Designing an antibody against a head-tail adaptor protein

An arginine on a strand of the head-tail adaptor protein offers a binder both a positive charge and a long side chain to lie against. Our binder is an antibody Fv, with each chain numbered sequentially. All structures and outcomes here are computed, and none is measured.

Target: MDAGKLDTRVEVRRLTKTADTYGGYTSTTATASTIWAYKRETSGDISQENGKRRRELDIELIVRQKTADTILNTDLLKIENVSGEYRINGKFESDYKYFTTIKATKID

Starting design: VH: EVQLVESGGGLVQPGGSLRLSCAASGFTVSNYEMHWVRQAPGKGLEWVASISLGFNYISYADSVKGRFTISADTSKNTAYLQMNSLRAEDTAVYYCARTLQETIRLEIPGNGIGYWGQGTLVTVSS VL: DIQMTQSPSSLSASVGDRVTITCRASQSIFNFLAWYQQKPGKAPKLLIYSASTLQSGVPSRFSGSRSGTDFTLTISSLQPEDFATYYCQQDFSKQDTFGQGTKVEIK

Co-folded model of the target and the binder:
């Protein structure tokens, strides 16, 4: 990892099913964890797309591998001071040892 | 008052097995990251394993992978270290320890190991 | 794996001396570092967490700092009870590692 900072706080949001007294389940979405990440803007040709809108829709979060192992691909991500939630497109090896790149897209 | 009480240490032959227990009181083990750290006689500290139930996370030192298993039983508020295929180099005082701060679903950089038991001696002798 | 290299491995000092112990990480670990003191026959004691934050009840003569991959524990005025072995520890990677330790002895 270069000199970048893990300074972005991210809530990991998870669907949880809880058994009720009647043999069924109730479903809630709750914060499973709060983590630190390095937020990297998606590279792209701003002339072909609204640069601000694209950077808000598609993002990359660089996290420790240890952190990535605690996150399910079905989890949603809520980035501090950013409206809305993101779905995880995938987790990919980073160029840097001990890091994982999470690619995510804002939910419409 | 936070207390960690290790038990299960003793003398064992190479290839044998032991199970260490860490009975916790004054806190709930599922809210913290729990550690086993060992120290061979006259040597430095060596991290062995960690478990965080809140983060659904387990990790091992390379020297013990495949031989040791860390676990926790929330109903008994107890952490465990199952040690199999023991070797002479596993001889050490084994500490059970807890992170300083509550880590229930919150990542804390360099949280530190704030509470330690008194240790239990494991001797592996041929 | 992330290597933590402590220096010196031992030092001799007098009461009142300023003591500096360095830990170097083999790569950036940001502030994922803690410092410990251990006296013979005792469990380690946490001094510093998150690289520079002093644990409650630890005397203010202890401080921690970071410069890149170099971490420093400083004792501004060594006291008789400070003769001990000191360890750094990283928790950045999946495998925690301790430095090899620095023994501080009476001169």
């Amino acid at each position: 990892m270069d000199a970048g900072k893990l300074d972005t706080r991210v809530e990991v949001r998870r669907l949880t099913k809880t058994a009720d007294t009647y043999g069924g389940y109730t479903s809630t979405t709750a914060t499973a964890s709060t983590i630190w990440a390095y937020k990297r803007e998606t590279s792209g040709d701003i002339s072909q797309e609204n640069g601000k809108r694209r950077r808000e829709l598609d993002i990359e979060l660089i996290v420790r591998q240890k952190t990535a192992d605690t996150i399910l691909n079905t989890d949603l991500l809520k980035i501090e001071n950013v409206s809305g939630e993101y779905r995880i497109n995938g987790k990919f090896e980073s160029d840097y040892k001990y890091f994982t790149t999470i690619k995510a897209t804002k939910i419409d | 008052e936070v207390q960690l009480v290790e038990s299960g240490g003793g003398l064992v032959q190479p290839g044998g097995s032991l199970r260490l227990s860490c009975a916790a009181s004054g806190f709930t083990v599922s809210n913290y990251e729990m550690h086993w750290v060992r120290q061979a006689p006259g040597k430095g500290l060596e991290w062995v394993a960690s478990i965080s139930l809140g983060f659904n996370y387990i990790s091992y030192a390379d020297s013990v992978k495949g031989r040791f298993t860390i676990s926790a039983d929330t109903s008994k508020n107890t952490a465990y270290l199952q040690m199999n295929s023991l070797r002479a180099e596993d001889t050490a005082v084994y500490y059970c320890a807890r992170t300083l701060q509550e880590t229930i679903r919150l990542e804390i950089p360099g949280n530190g190991i704030g509470y330690w038991g008194q240790g239990t001696l494991v001797t592996v002798s041929s | 794996d992330i290597q933590m290299t402590q220096s010196p491995s031992s030092l001799s000092a007098s009461v009142g001396d300023r003591v500096t112990i360095t830990c170097r990480a083999s790569q950036s670990i940001f502030n994922f570092l803690a410092w410990y003191q251990q006296k013979p026959g005792k469990a380690p004691k946490l001094l510093i967490y998150s690289a520079s934050t002093l644990q409650s009840g630890v005397p203010s003569r202890f401080s921690g700092s970071r410069s890149g991959t170099d971490f420093t524990l400083t004792i501004s005025s060594l006291q008789p009870e400070d003769f001990a072995t000191y360890y750094c520890q990283q928790d950045f990677s999946k495998q925690d590692t301790f430095g090899q330790g620095t023994k501080v002895e009476i001169k």

That arginine is the target's Arg64. It starts out paired with heavy-chain Glu107 and flanked by light-chain Phe32 and Phe92. Below, residues without a chain label belong to the target. Each mutant is built on the running best, initially the starting design, and compared with it.

The first mutant combines heavy-chain R105Y with light-chain K94D, and predicted affinity falls sharply. No reliable pose emerges. Light-chain Lys94, in CDR-L3, forms a salt bridge with Asp69, which an aspartate might repel, but the two substitutions cannot be separated.

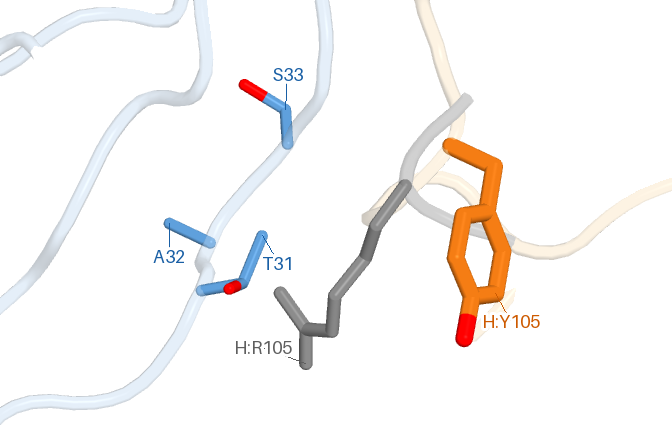
Heavy-chain R105Y near Thr31, Ala32 and Ser33, with the old side chain gray, the new one orange and target residues blue. In every panel, a dashed line is a polar contact in that particular model; only those that persist from model to model count as bonds in the text.

Heavy-chain R105M with light-chain Q27S and F30E gives a predicted gain. In CDR-H3, heavy-chain Met105 keeps the backbone hydrogen bond to Thr34 and adds packing on Thr31. In CDR-L1, light-chain Ser27 only grazes Tyr98, while light-chain Glu30 retains Leu6 but gives up Met1, Gly4 and Phe99. These contacts do not readily explain the gain. All three substitutions enter the running best.

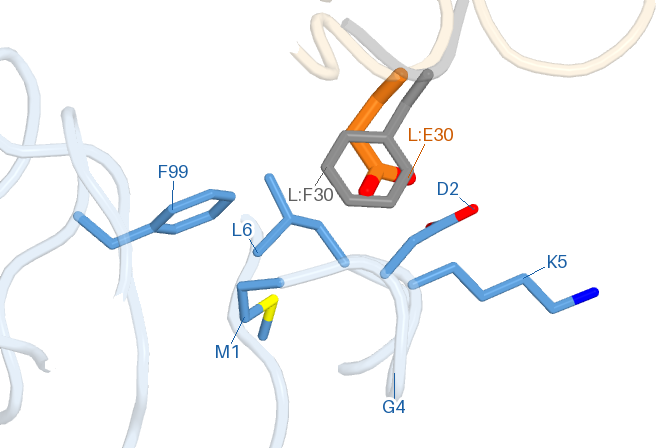
Light-chain F30E beside Met1, Gly4, Leu6 and Phe99.

Light-chain S28N with F32E is computed to be highly unfavorable, and no pose is dependable. Light-chain Ser28 has no steady contact to lose, whereas light-chain Phe32 lies against Arg64. A carboxylate may be a poor replacement for that flat surface, despite the attractive charge.

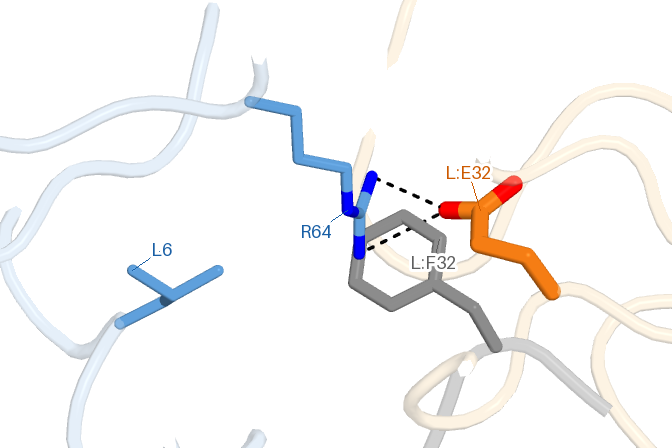
Light-chain F32E beside Leu6 and Arg64.

Light-chain D91K, F92L and K94S together bring a large predicted loss, leaving the pose uncertain. The original CDR-L3 residues make backbone hydrogen bonds to Arg64 and Lys66, cover Tyr98 and Phe99, and pair with Asp69. Added positive charge, a missing ring or the broken ion pair could each contribute.

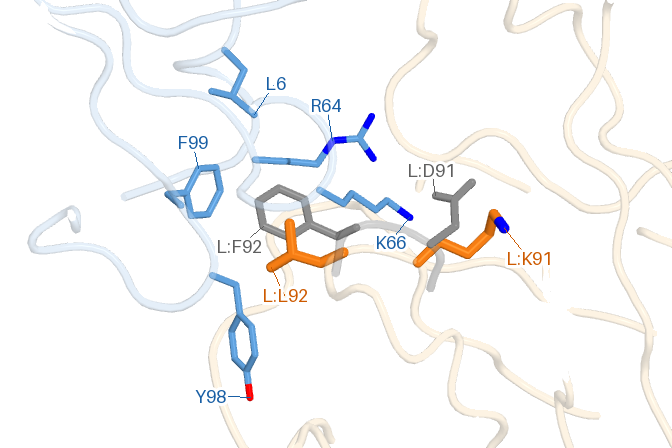
Light-chain F92L and D91K near Arg64, Lys66, Tyr98 and Phe99.

A mutant carrying heavy-chain Y57W and M105Y with light-chain E30F is expected to be a much weaker binder. Heavy-chain Trp57, in CDR-H2, still rests on Lys66, but heavy-chain Tyr105 lacks the Thr31 packing. Light-chain Phe30 reaches Asp2, Ala3, Leu6 and Phe99, so broader contact need not mean higher predicted affinity.

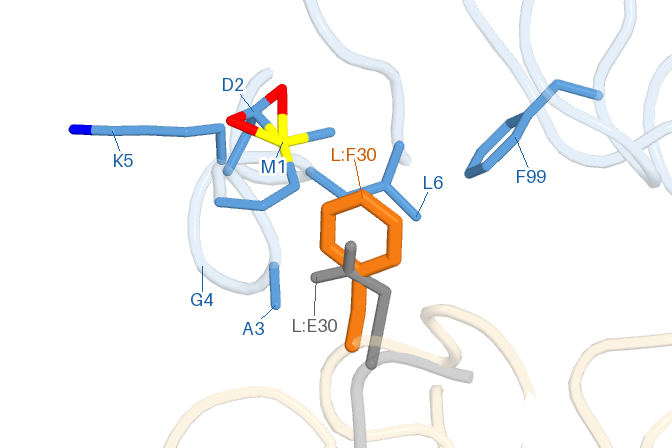
Light-chain E30F among Asp2, Ala3, Leu6 and Phe99.

Heavy-chain P109E with light-chain S93T is predicted to destabilize the complex greatly. Light-chain Thr93 still meets Tyr98, but heavy-chain Glu109 abandons the proline's contact with Trp36. Heavy-chain Met105 also loses Thr31 and Thr34, suggesting that CDR-H3 shifts without the rigid proline.

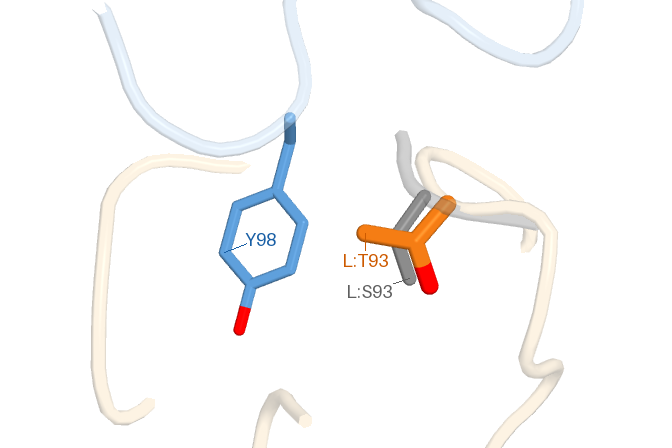
Light-chain S93T beside Tyr98.

With heavy-chain L106Q and P109G and light-chain D91E, predicted affinity drops steeply. Heavy-chain Gln106 merely brushes Thr34, where leucine packs, and heavy-chain Gly109 leaves Trp36. Light-chain Glu91 keeps the backbone bond to Arg64 but not Lys66. Neighboring CDR-H3 hydrogen bonds to Thr34 and Trp36 disappear too, consistent with a loosened loop.

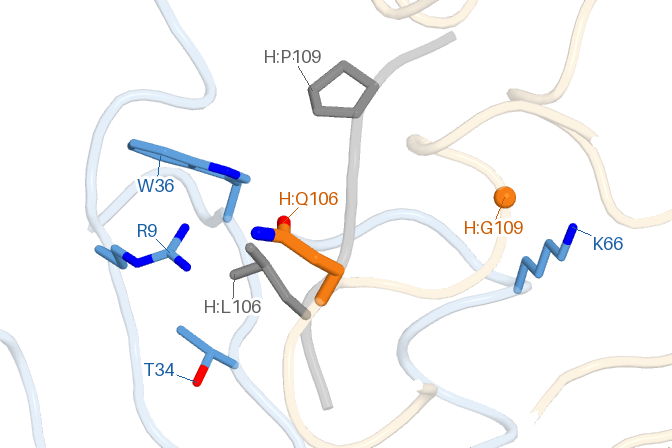
Heavy-chain L106Q and P109G near Arg9, Thr34 and Trp36.

Light-chain E30A with F32L produces a large predicted loss. Light-chain Ala30 touches Ala3 instead of Leu6, and light-chain Ser93 loses Tyr98. Light-chain Leu32 still reaches Arg64, although a branched side chain may fit an arginine less well than a ring does.

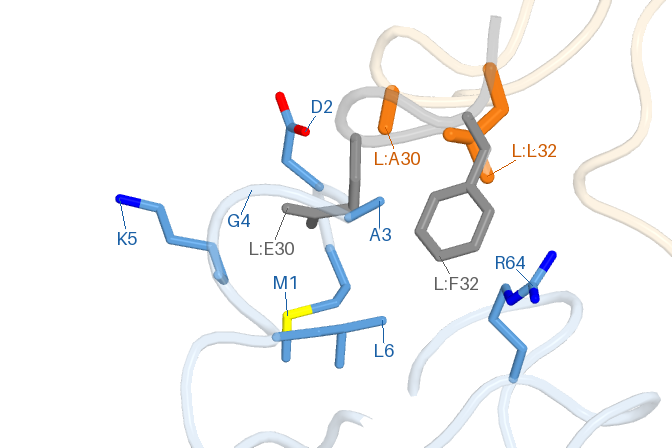
Light-chain E30A and F32L near Ala3, Leu6 and Arg64.

Heavy-chain P109I with light-chain S27G is computed to be strongly unfavorable, with no trustworthy pose. Light-chain Ser27 has little contact to surrender, so suspicion falls on the proline that sits against Trp36. Isoleucine preserves its nonpolar character but cannot restrain the backbone in the same way.

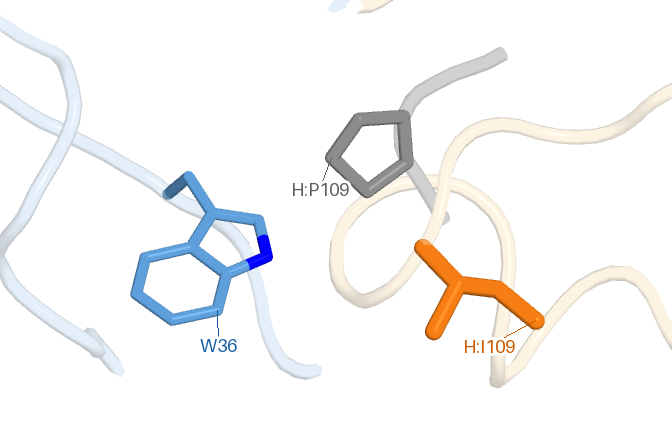
Heavy-chain P109I beside Trp36, with the mutant laid onto the earlier design's pose.

Light-chain S28N with F32Y is predicted to stabilize the complex. Light-chain Asn28 gains a hydrogen bond to the Ala3 backbone, and light-chain Tyr32 covers Leu6 as well as Arg64. Light-chain Glu30 now hydrogen-bonds to the target's N-terminal backbone. The earlier S28N mutant differs only in having glutamate at light-chain 32, so tyrosine is clearly preferred to glutamate there. Both substitutions join the running best and share the credit.

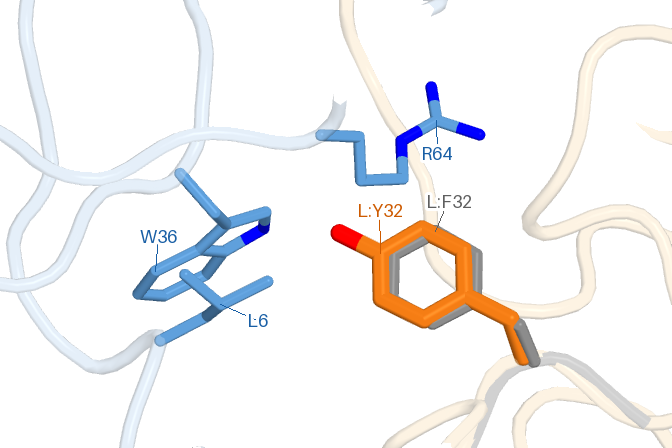
Light-chain F32Y near Leu6, Trp36 and Arg64.

Heavy-chain Y57Q with light-chain S27G leaves predicted affinity about level. Heavy-chain Gln57 trades Lys66 for Thr70. Light-chain Gly27 gives up Tyr98, while light-chain Asn28 picks up Tyr96. The new contacts may offset the old, and neither substitution is kept.

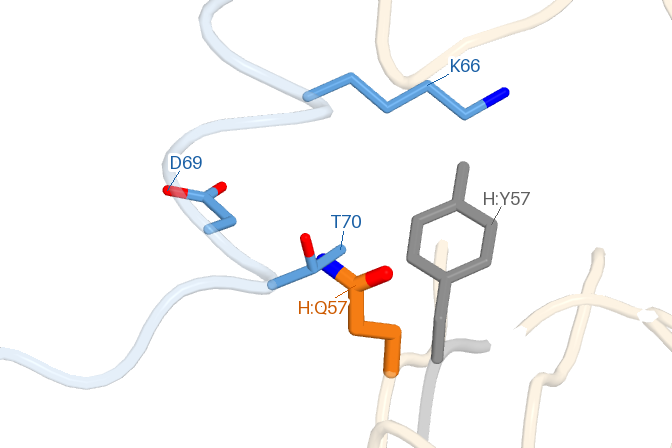
Heavy-chain Y57Q near Lys66, Asp69 and Thr70.

Combining heavy-chain Y57F with light-chain Y32G and F92D makes predicted affinity plunge, and the pose cannot be placed with confidence. The heavy-chain change removes only a hydroxyl near Lys66. The light-chain changes strip both rings from Arg64, along with packing on Leu6, Tyr98 and Phe99, and seem the likelier cause.

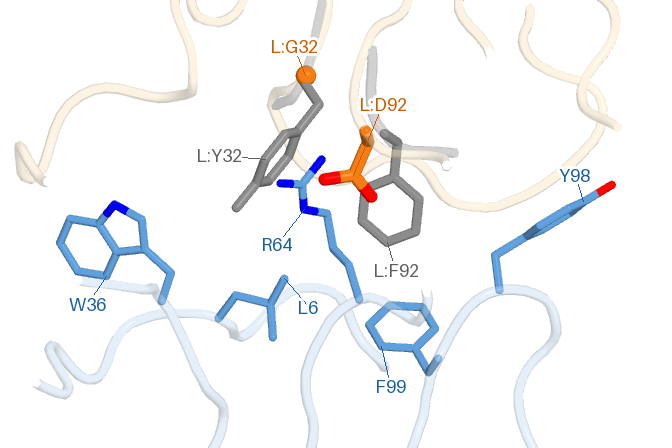
Light-chain F92D and Y32G near Leu6, Arg64, Tyr98 and Phe99, with the mutant laid onto the earlier design's pose.

Heavy-chain L106F with light-chain E30D is computed to be roughly neutral. Heavy-chain Phe106 packs on Thr34 as leucine does. Light-chain Glu30 hydrogen-bonds to the backbone of Gly4, Lys5 and Leu6, whereas the shorter aspartate reaches only Leu6, which apparently suffices. The running best stays unchanged.

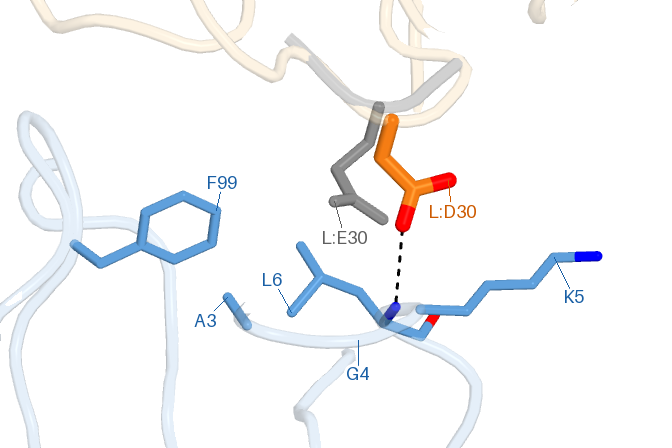
Light-chain E30D beside Gly4, Lys5 and Leu6.

The mutant with light-chain S27F and F92Y is expected to be a far weaker binder. Light-chain Phe27 adds Lys97 to the Tyr98 contact. Light-chain Tyr92 keeps its backbone bond to Arg64 and its packing on Tyr98 and Phe99, but no longer lies against the arginine. Across the interface, CDR-H3 loses contacts with Thr34 and Trp36, so the extra bulk may tilt the whole Fv.

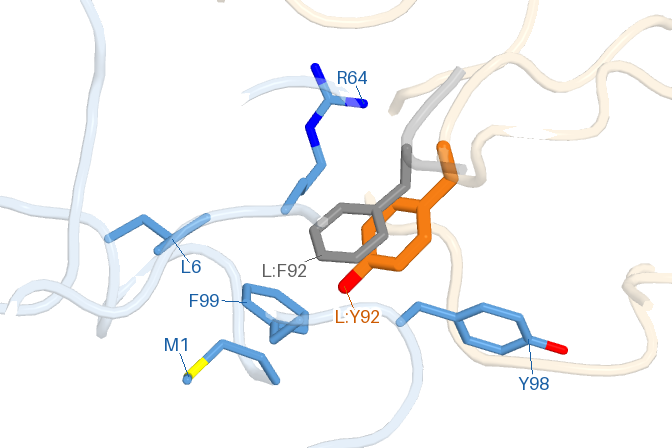
Light-chain F92Y near Arg64, Tyr98 and Phe99.

Heavy-chain Y57F and L106I with light-chain D91E yield little predicted change, and none is carried forward. Heavy-chain Phe57 still rests on Lys66, heavy-chain Ile106 only skims Arg9 and Thr34, and light-chain Glu91 retains its backbone bond to Arg64 but not Lys66. This tolerance suggests that the earlier losses involving Y57F or D91E stem from their companion substitutions.

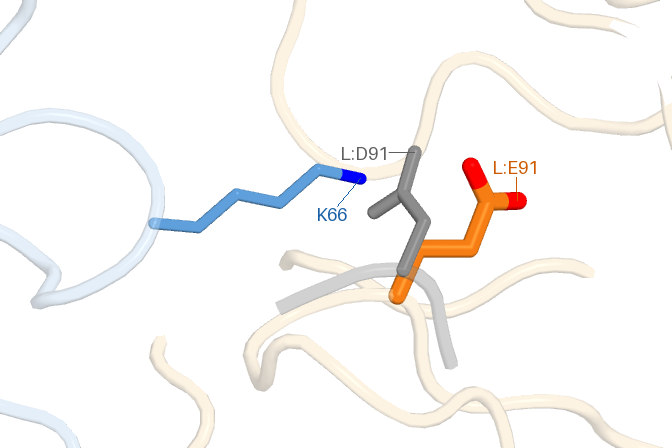
Light-chain D91E beside Lys66.

Heavy-chain E107L with light-chain N28R is predicted to destabilize the complex severely. Heavy-chain Leu107 still touches Thr34 and keeps a backbone bond to Trp36, but forfeits the Arg64 salt bridge and the hydrogen bonds to Thr34 and Thr67. Light-chain Arg28 loses the bond to Ala3 and only brushes the N-terminal loop. The missing carboxylate is a plausible cause, though it is not tested alone.

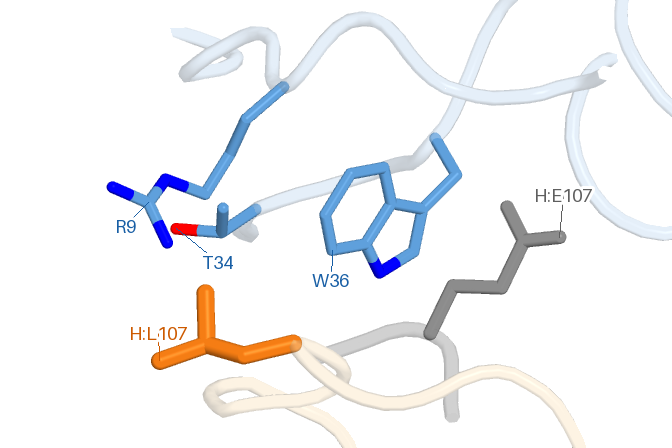
Heavy-chain E107L near Arg9, Thr34 and Trp36, with the old binder laid onto the new pose.

Heavy-chain Y57R with light-chain E30K gives a large predicted loss and no credible pose. Arginine replaces a ring lying against Lys66, and lysine replaces a carboxylate bonded to the backbone around Lys5. Both put positive charge near target lysines, so repulsion is a reasonable inference.

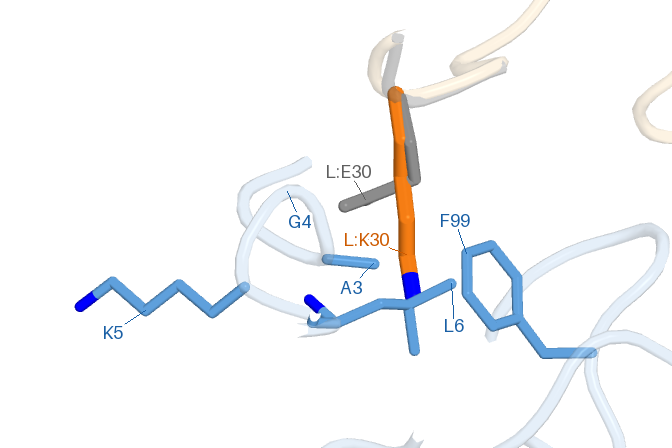
Light-chain E30K near Gly4, Lys5 and Leu6, with the mutant laid onto the earlier design's pose.

The best design overall carries heavy-chain R105M and light-chain Q27S, S28N, F30E and F32Y. It is expected to be a much stronger binder than the starting design, although its modelled interface is only moderately certain.

Final design: VH: EVQLVESGGGLVQPGGSLRLSCAASGFTVSNYEMHWVRQAPGKGLEWVASISLGFNYISYADSVKGRFTISADTSKNTAYLQMNSLRAEDTAVYYCARTLQETIMLEIPGNGIGYWGQGTLVTVSS VL: DIQMTQSPSSLSASVGDRVTITCRASSNIENYLAWYQQKPGKAPKLLIYSASTLQSGVPSRFSGSRSGTDFTLTISSLQPEDFATYYCQQDFSKQDTFGQGTKVEIK

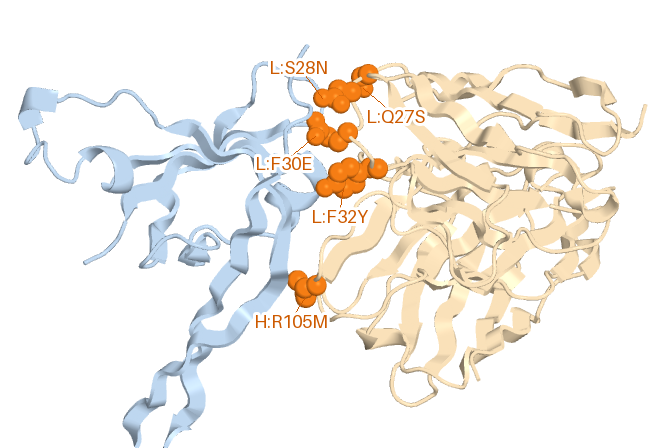
The final complex, with the target pale blue, the binder pale orange and side chains that differ from the start as orange spheres.

What does this target want? The predictions favor surrounding Arg64 with a glutamate at heavy-chain 107, a tyrosine at light-chain 32 and a phenylalanine at light-chain 92, which also covers Tyr98 and Phe99. Along Thr34 and Trp36, they favor a CDR-H3 that keeps its backbone hydrogen bonds, with methionine at heavy-chain 105, a nonpolar residue at 106 and proline at 109. The target's N-terminal backbone suits asparagine at light-chain 28 and either acid at 30, while CDR-L3 is best left with an acid at 91 and a lysine at 94 facing Asp69. Heavy-chain 57 accepts tyrosine, phenylalanine or glutamine.

Because substitutions always come in groups, these preferences remain inferences. The predictions argue against adding positive charge near Lys5, Arg64 or Lys66, removing the rings around Arg64, replacing the CDR-H3 proline, or crowding the light chain's contact with Tyr98.